# Reading the interface of a minibinder for an LppP/LprE lipoprotein

The target, an LppP/LprE lipoprotein from Microbacterium: MPAPVQSSESPAPATGDVAALSQAQAWLDAANLPPGAVRTDTSSGSFTSYTGWPCGPYEELEGYWVIPDTTVVDAANWLIENPTADLVTTNYGPASEEWGPVDSATVGYIPAPDAQEGIVYTLAKKHGDVAVRAEVAAQTDTATCLPLPDGGMYGAPGQG

The starting design, a 64-residue minibinder: GEVTIIEMKMRGIPVRVEIETPEEDVFLVVIRDLETGKAYGFLARRSEIVRKLIRYHEKYILNR

Modelled complex:
């Protein structure tokens, strides 16, 4: 069901949606993957999670890769150390196996502090390799966030 | 949709969890630290709710 705020003809022009799609495509095109990563047409792994973008309308895109001969932790740390475009990471520390093997991880990048748009990489272990999904969302200029109870705020993308 | 409200202690910190189900397999989850009053929201599919709750508690409540 579309959001109730769009129950009548919207004044936002089609150019707003085009600009958001262009931004989403630019972030996806700028996706910065470790050397040896191979772009795939479809998911090579099972990705049952999703980022969940609470502020819209937005345009979204997805991309998929496989990184051969690596671990989730090594791939995650590479992504943390190698920013996508000029975006700011939502991760502040390295991934670690201190508490046991890591089979999945997320790495988020946003255009400004507290932004609810950008790119989130999800990494999943795949038989000695790592499967990667990038989820990209770019808001339109009319975007608003789902309301939260008193004083609530959304966590940064990629924090789940 | 229905709203589920759960109050409990997580690692000794009293929290309130509110879960709304606005559509199939999309959940708006809010965890509130009852000691500070601060609340943190996220969207999740049903299968991820517990995992995201634990991570949000660790990030924003336990390690605050």
């Amino acid at each position: 069901m579309p959001a109730p705020v769009q129950s009548s003809e919207s004044p936002a022009p089609a150019t707003g949606d085009v600009a958001a799609l262009s931004q989403a495509q630019a972030w996806l095109d700028a996706a910065n993957l470790p050397p040896g990563a191979v772009r795939t047409d479809t998911s090579s792994g099972s990705f049952t999670s999703y980022t969940g973008w609470p502020c819209g309308p937005y345009e979204e895109l997805e991309g998929y890769w496989v990184i051969p001969d690596t671990t989730v932790v090594d791939a995650a740390n590479w992504l943390i150390e190698n920013p996508t475009a000029d975006l700011v990471t939502t991760n502040y520390g390295p991934a670690s196996e201190e508490w046991g093997p890591v089979d999945s991880a997320t790495v988020g990048y946003i255009p400004a502090p507290d932004a609810q748009e950008g790119i989130v990489y999800t990494l999943a272990k795949k038989h000695g390799d790592v499967a990667v999904r990038a989820e990209v969302a770019a808001q339109t200029d009319t975007a608003t966030c789902l309301p939260l109870p008193d004083g609530g705020m959304y966590g940064a993308p990629g924090q789940g | 949709g229905e709203v589920t409200i759960i109050e409990m202690k997580m690692r000794g910190i009293p929290v309130r969890v509110e879960i709304e189900t606005p559509e199939e397999d999309v959940f708006l989850v809010v965890i509130r630290d009852l000691e500070t009053g601060k609340a943190y929201g996220f969207l999740a599919r049903r299968s991820e709710i517990v995992r995201k709750l634990i991570r949000y508690h660790e990030k924003y409540i336990l390690n605050r």

The site is built from target loops, chiefly T48 to P54 and L146 to G160, with T90 and Y92 nearby. In the starting design, binder A39 and G41, on strand 4, pair with the backbone of target M153. The following binder loop meets target T48 to Y50, and the binder's helix lies against target G155, A156 and G160.

All structures and changes in binding described here are computed predictions, with no measurement behind them. Each variant is made from the current lead, the best design so far, and compared with it. Edits always refer to the binder.

## 1. K59R

Binder K59 sits on the helix, only grazing target Y92 and Q159. With arginine here, the variant scores above the starting design and becomes the current lead.

R59 rests against target Y92. Its flat guanidinium group probably suits the tyrosine ring better than lysine's small amino tip does.

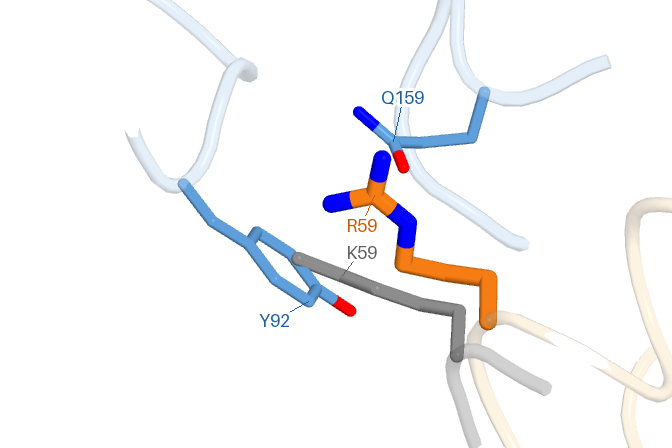
K59R beside target Y92 and Q159, with the old side chain in gray, the new one in orange and target residues in blue. Throughout, dashed lines are the polar contacts of just the one model drawn; the text follows the consensus of the predictions, so the two can differ.

## 2. R11K/V30T/R55S

Binder R11, in a loop, has no lasting target contact. V30, on strand 3, touches target P149, while helix residue R55 lies against target G160 and hydrogen-bonds to its backbone. The combination scores above the current lead, and all three edits carry forward.

K11 stays off the target, T30 still meets P149, and S55 keeps the hydrogen bond without the packing. Binder E18 also settles against P149. That added contact may help, but no single edit can take the credit.

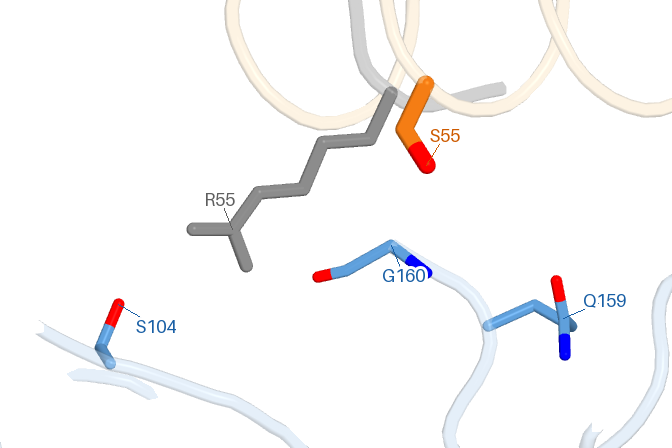
R55S with target S104, Q159 and G160.

## 3. R45W/R59M

Binder R45, in the loop after strand 4, leans on target Y50, and R59 both contacts and hydrogen-bonds to target Y92. This pair of edits scores below the current lead and is dropped.

W45 spreads across target T48, S49 and Y50, while M59 touches Y92 and Q159 without a hydrogen bond. Binder S55 loses its bond to target G160. The broader packing apparently fails to repay the lost charges and polar contacts.

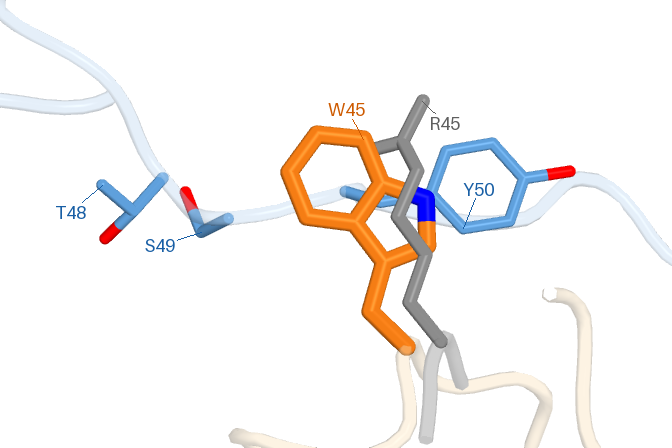
R45W with target T48, S49 and Y50.

## 4. P22I

Binder P22, on strand 2, just brushes target L146. Isoleucine scores above the current lead and is kept.

I22 makes no consistent target contact, so the contacts do not explain the gain. One possibility is that isoleucine, a good strand former, supports the binder's sheet better than proline, which lacks a backbone NH.

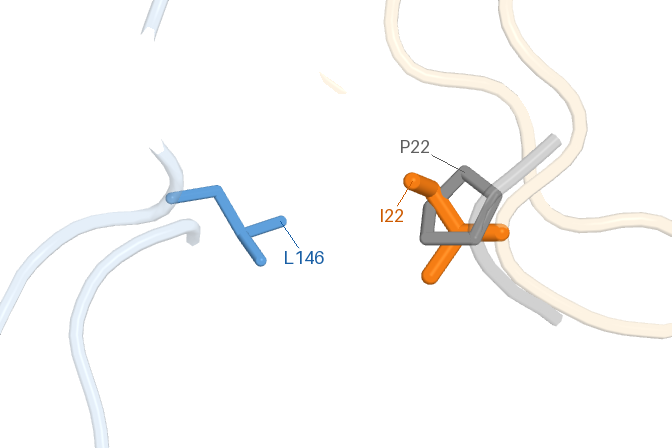
P22I near target L146.

## 5. R59K

In the current lead, binder R59 lies against target Y92 and Q159. The return to lysine scores below it, so arginine stays.

K59 touches and hydrogen-bonds to Q159 but gives up Y92. Together with variant 1, this suggests that arginine's value here comes from engaging the tyrosine.

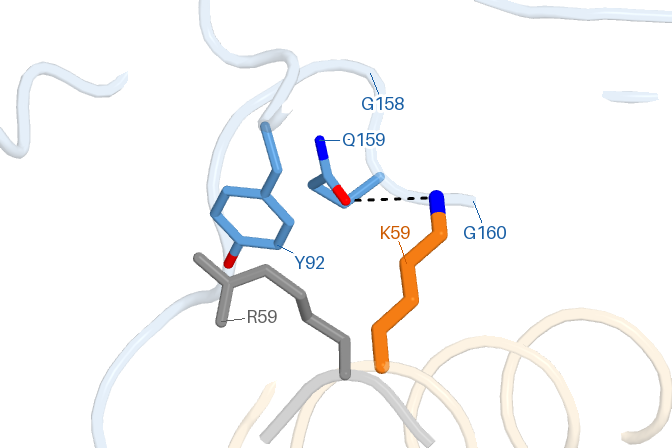
R59K with target Y92, G158, Q159 and G160.

## 6. R45V/Y56W

Binder R45 touches target Y50 and hydrogen-bonds to the T48 backbone. Y56, on the helix, covers target G155 and Q159. The variant scores far below the current lead and is set aside.

V45 retains Y50 but has no side-chain donor for T48. W56 keeps the tyrosine's contacts and extends to target G160. Either the loss of arginine or the larger ring could be costly, and this variant cannot separate them.

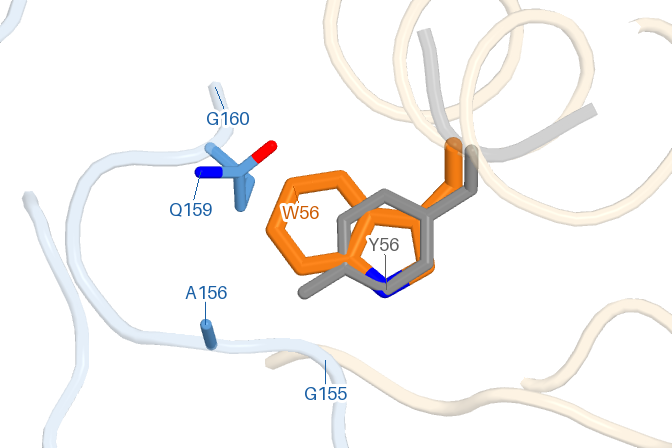
Y56W with target G155, A156, Q159 and G160.

## 7. R45Y

Here binder R45, with its contacts to target T48 and Y50, changes alone. Tyrosine scores below the current lead.

Y45 still meets Y50, and packing appears between binder E48 and target Y50 and between binder K52 and target G160. The T48 hydrogen bond is gone, however, and that bond or the positive charge seems to be worth more.

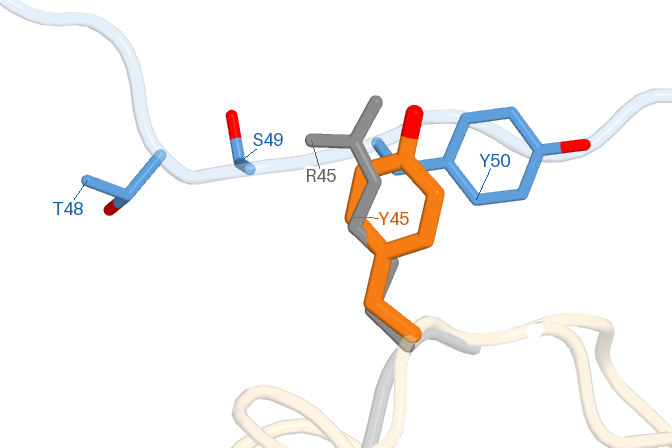
R45Y with target T48, S49 and Y50.

## 8. R45W

Tryptophan now replaces the same loop arginine, the partner of target T48 and Y50, with no accompanying edit. The result scores below the current lead, and R45 remains.

As in variant 3, W45 covers target T48 to Y50 while binder S55 loses its bond to target G160. The T48 bond also disappears. Both aromatic replacements suggest that this position prefers a flexible, charged donor to a broad ring.

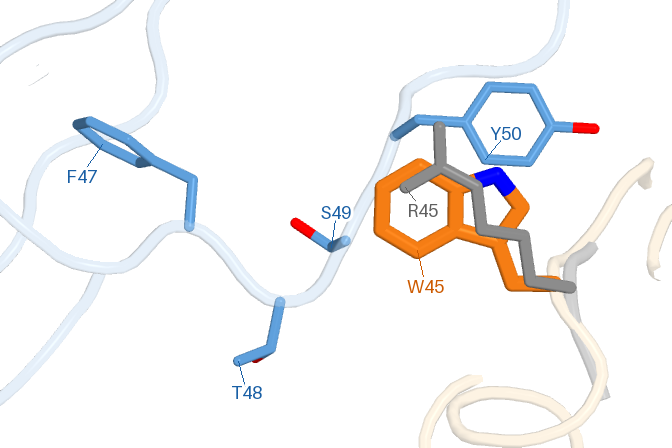
R45W with target F47, T48, S49 and Y50.

## 9. R32H/G41F/L43I

Binder R32, on strand 3, hydrogen-bonds to the backbone of target P149. On strand 4, G41 pairs with the backbone of target M153 and G155, and L43 fits against target G52, P54 and L146. The variant scores far below the current lead and is discarded.

No reliable bound arrangement is predicted, so there are no new contacts to read. A phenyl ring at position 41 plausibly blocks the close approach of the backbones, though the other edits may contribute.

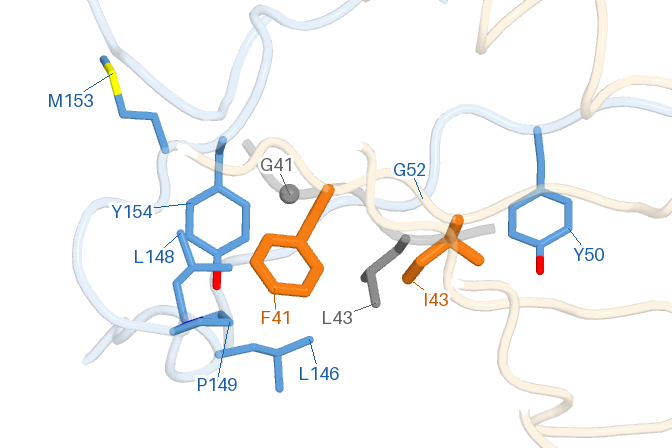
L43I and G41F with target Y50, G52, L146, L148, P149, M153 and Y154.

## 10. E18R

Binder E18, on strand 2, lies against target P149. With its charge reversed, the design scores far below the current lead.

R18 still touches P149, but hydrogen bonds vanish elsewhere: binder R32, G41 and S55 lose their links to target P149, G155 and G160, respectively. Glutamate may help position R32 on the neighbouring strand, whereas another arginine would repel it.

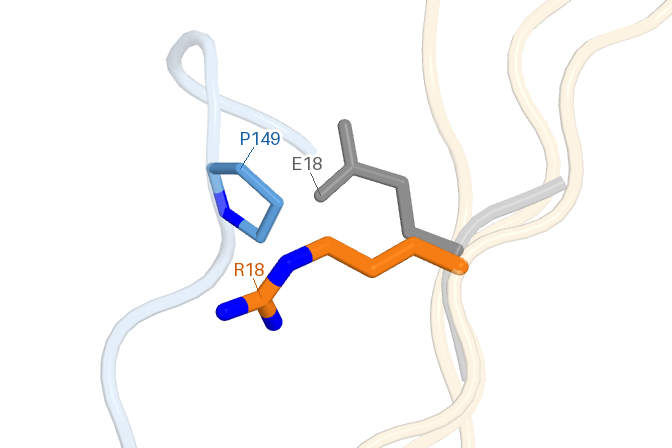
E18R beside target P149.

## 11. T30V/S55R

Binder T30 touches target P149, and S55 hydrogen-bonds to target Q159 and the G160 backbone. Restoring both starting residues gives a variant that scores above the current lead and replaces it.

V30 offers P149 a wholly nonpolar surface, and R55 runs along Q159 and bonds to its backbone. Binder Y56 gains a bond to target A156, while binder I22 and L43 reach target L146 and W53, respectively. In exchange, binder E18 and R32 loosen from P149, and L43 leaves L146.

The opposite edits were part of the gain in variant 2. That gain may have owed something to R11K, or the preference may have shifted with P22I. Neither explanation is tested separately.

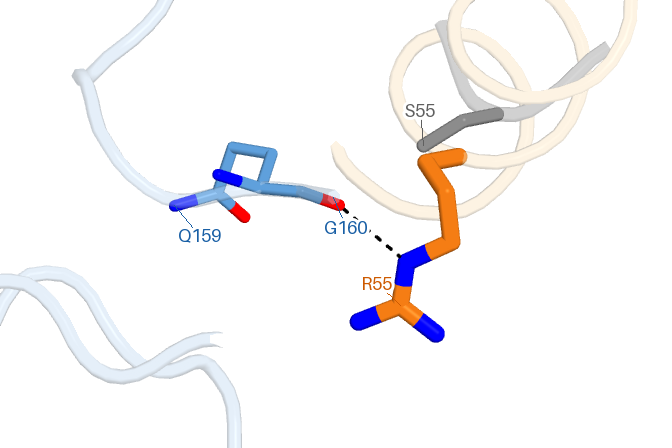
S55R with target Q159 and G160.

## 12. V30F/Y56R/Y60W

Binder V30 meets target P149, while helix residues Y56 and Y60 both rest on target G155 and hydrogen-bond to the A156 backbone. Y56 also touches target Q159. These edits score far below the current lead and are not kept.

F30 reaches target L148, P149 and G152, R56 turns to G160, and W60 stays on G155 but bonds to Q159. The A156 bonds are lost, along with binder G41's bond to G155 and binder R32's salt bridge to target D150. The new side chains probably disturb a close polar fit, although their separate effects are unknown.

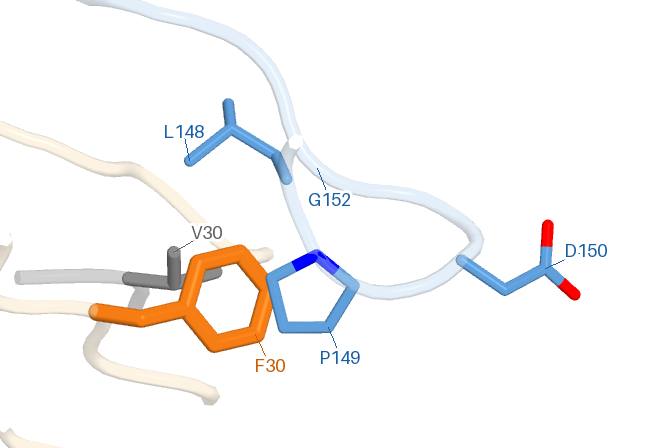
V30F with target L148, P149, D150 and G152.

## 13. A39Q/R55Q

Binder A39 pairs with the backbone of target M153, and R55 lies along target Q159, bonded to its backbone. With glutamine at both positions, the design scores far below the current lead.

Q39 preserves the pairing, touches target G152 and bonds to the P149 backbone. Q55 hardly reaches Q159 or G160, and binder Y56 loses hold of target A156 and Q159. Weaker anchoring of the helix is a plausible cause, though a cost from Q39 cannot be excluded.

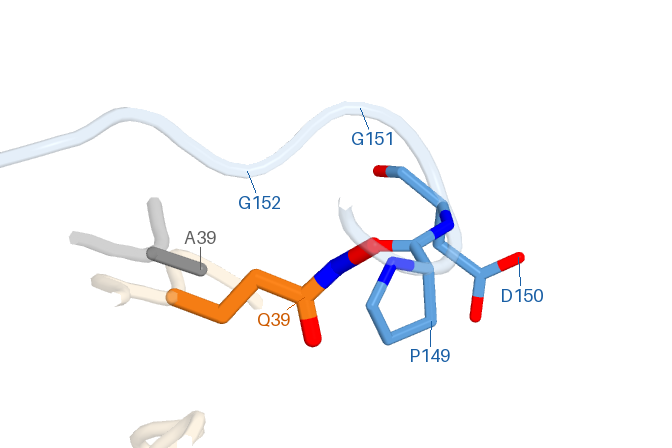
A39Q with target P149, D150, G151 and G152.

## 14. E48N/R51Y/R59M

Binder loop residue E48 touches target Y50 and bonds to its backbone. On the helix, R51 bonds to the backbone of target G160, while R59 rests on target Y92 and bonds to Q159 and the T90 backbone. The variant scores far below the current lead, which stands.

N48 and Y51 only skim the target. M59 retains packing against Y92 and Q159 but cannot donate arginine's hydrogen bonds, and binder R32 loses its salt bridge to target D150. The decline likely reflects these combined polar losses.

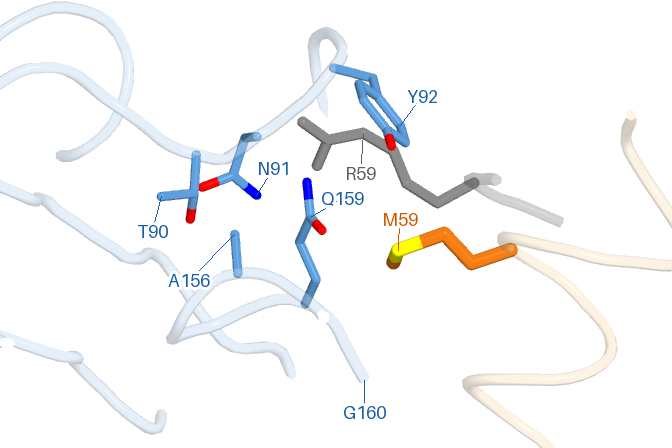
R59M with target T90, N91, Y92, A156, Q159 and G160.

## 15. R51E/R59K

These edits replace two helix arginines: R51, bonded to target G160, and R59, which spans target T90, Y92 and Q159. Together they score far below the current lead and are dropped.

E51 leaves G160 and merely brushes target T48 and S49. K59 keeps Y92 and Q159 but misses T90, and binder G41 and Y56 lose bonds to the target backbone. Lysine alone was already unfavourable in variant 5, and glutamate probably adds to the cost because it cannot donate a hydrogen bond to a backbone oxygen.

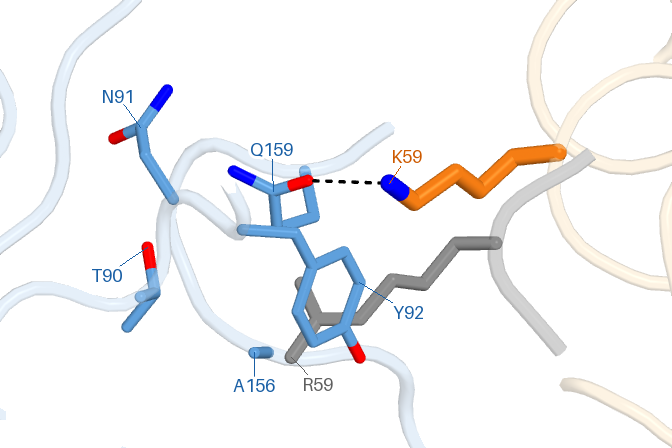
R59K with target T90, N91, Y92, A156 and Q159.

## 16. G41R/R59K

Binder G41 pairs with the backbone of target M153 and G155, and R59 engages target T90, Y92 and Q159. This variant scores far below the current lead.

The binder can no longer be placed on the target with confidence. Other designs with K59 kept a defined interface, so suspicion falls on G41R. As in variant 9, there may be no room for a large side chain here.

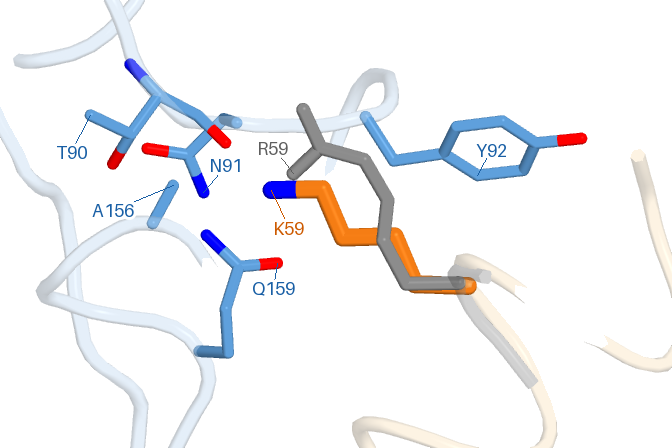
R59K, with the variant laid onto the earlier design's pose, near target T90, N91, Y92, A156 and Q159.

## 17. E18G

In the current lead, binder E18 makes only glancing contact with target P149. Without this side chain, the variant scores far below that lead.

G18 has no persistent target contact, binder L43 loses target W53, and binder Y56 loses target A156 and Q159. Glycine may make strand 2 too flexible. Since arginine also fares badly here, glutamate probably has a supporting role within the binder.

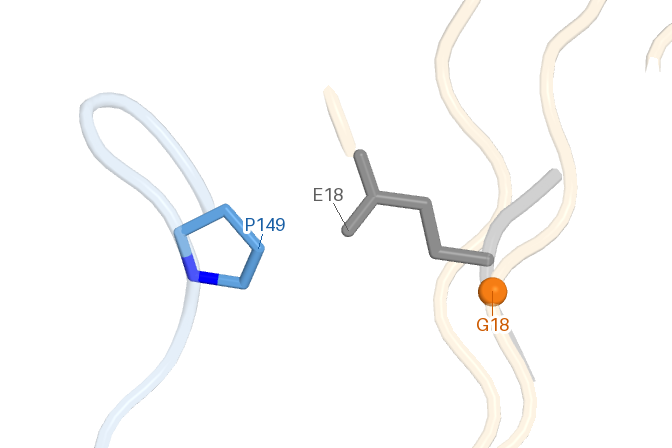
E18G near target P149.

## 18. R55T

Binder R55 lies along target Q159 and bonds to its backbone. Threonine scores far below the current lead, so arginine is retained.

T55 scarcely reaches Q159, and binder K52, Y56 and R59 lose their bonds to the backbone of target T51, A156 and T90, respectively. Length may not be the whole reason, since serine made hydrogen bonds here in earlier leads. Threonine's beta-branched shape suits helices poorly and could unsettle its neighbours.

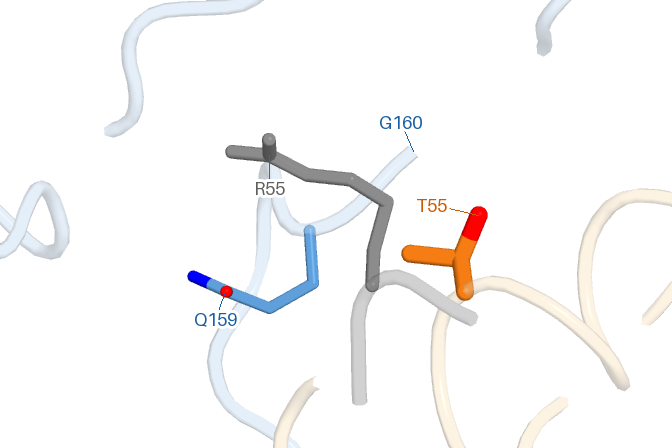
R55T with target Q159 and G160.

## 19. L43R/R45L

Binder L43 nestles against target G52, W53 and P54, and R45 leans on target Y50. Exchanging the two side chains scores far below the current lead, and neither edit is kept.

The predicted placement is too uncertain to assign contacts. R43 would bring a charge into a largely nonpolar patch, while L45 removes an arginine preferred in variants 7 and 8. Both may contribute.

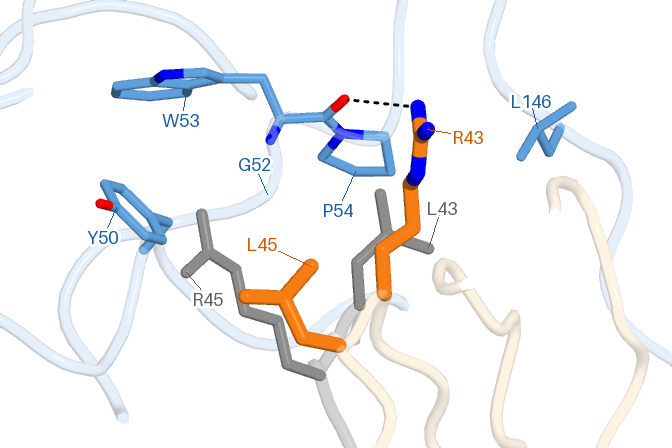
L43R and R45L with target Y50, G52, W53, P54 and L146.

## The final design

The best design overall is variant 11: GEVTIIEMKMKGIPVRVEIETIEEDVFLVVIRDLETGKAYGFLARRSEIVRKLIRYHERYILNR

It differs from the start by R11K/P22I/K59R, scores far above it and has a confidently predicted interface.

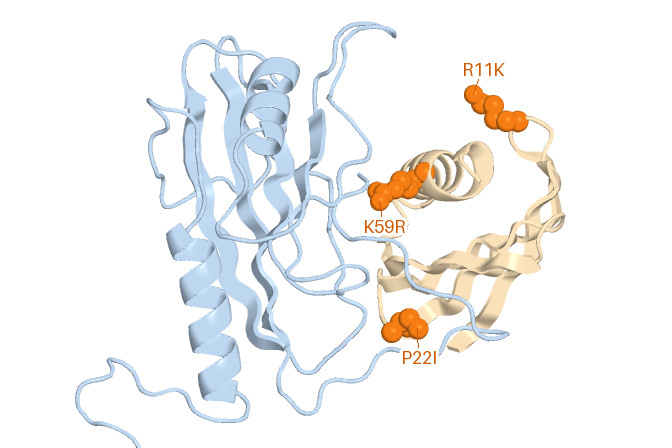
The whole final complex, with the target in pale blue, the binder in pale orange and the side chains that differ from the start as orange spheres.

## What this target wants from a binder

The predictions favour a binder that hydrogen-bonds to the exposed backbone of the target's loops. Binder A39 and G41 pair with target M153, and G41 also with G155, a fit that appears to need glycine at 41. Nonpolar side chains surround this pairing: binder L28 on target L148 and Y154, V30 on P149, Y40 on M153, I22 on L146, and L43 on G52 to P54.

Along the binder's helix, the favoured side chains are long donors and tyrosines. Arginine at 59 spans target T90, Y92 and Q159 and outranks lysine. Binder R51, K52 and R55 reach the target backbone, while Y56 and Y60 cover target G155 and bond to A156. Elsewhere, the best design keeps binder R45 and E48 against target Y50, R32 paired with target D150, and glutamate at 18 despite its slight direct contact.

The predictions argue against aromatic rings at binder position 45, threonine at 55, and arginine or glycine at 18. Combined edits suggest, less directly, avoiding bulk at 41, charge at 43, and replacement of R51 or the helix tyrosines. At this site, added packing is generally a poor trade for hydrogen bonds to the target backbone.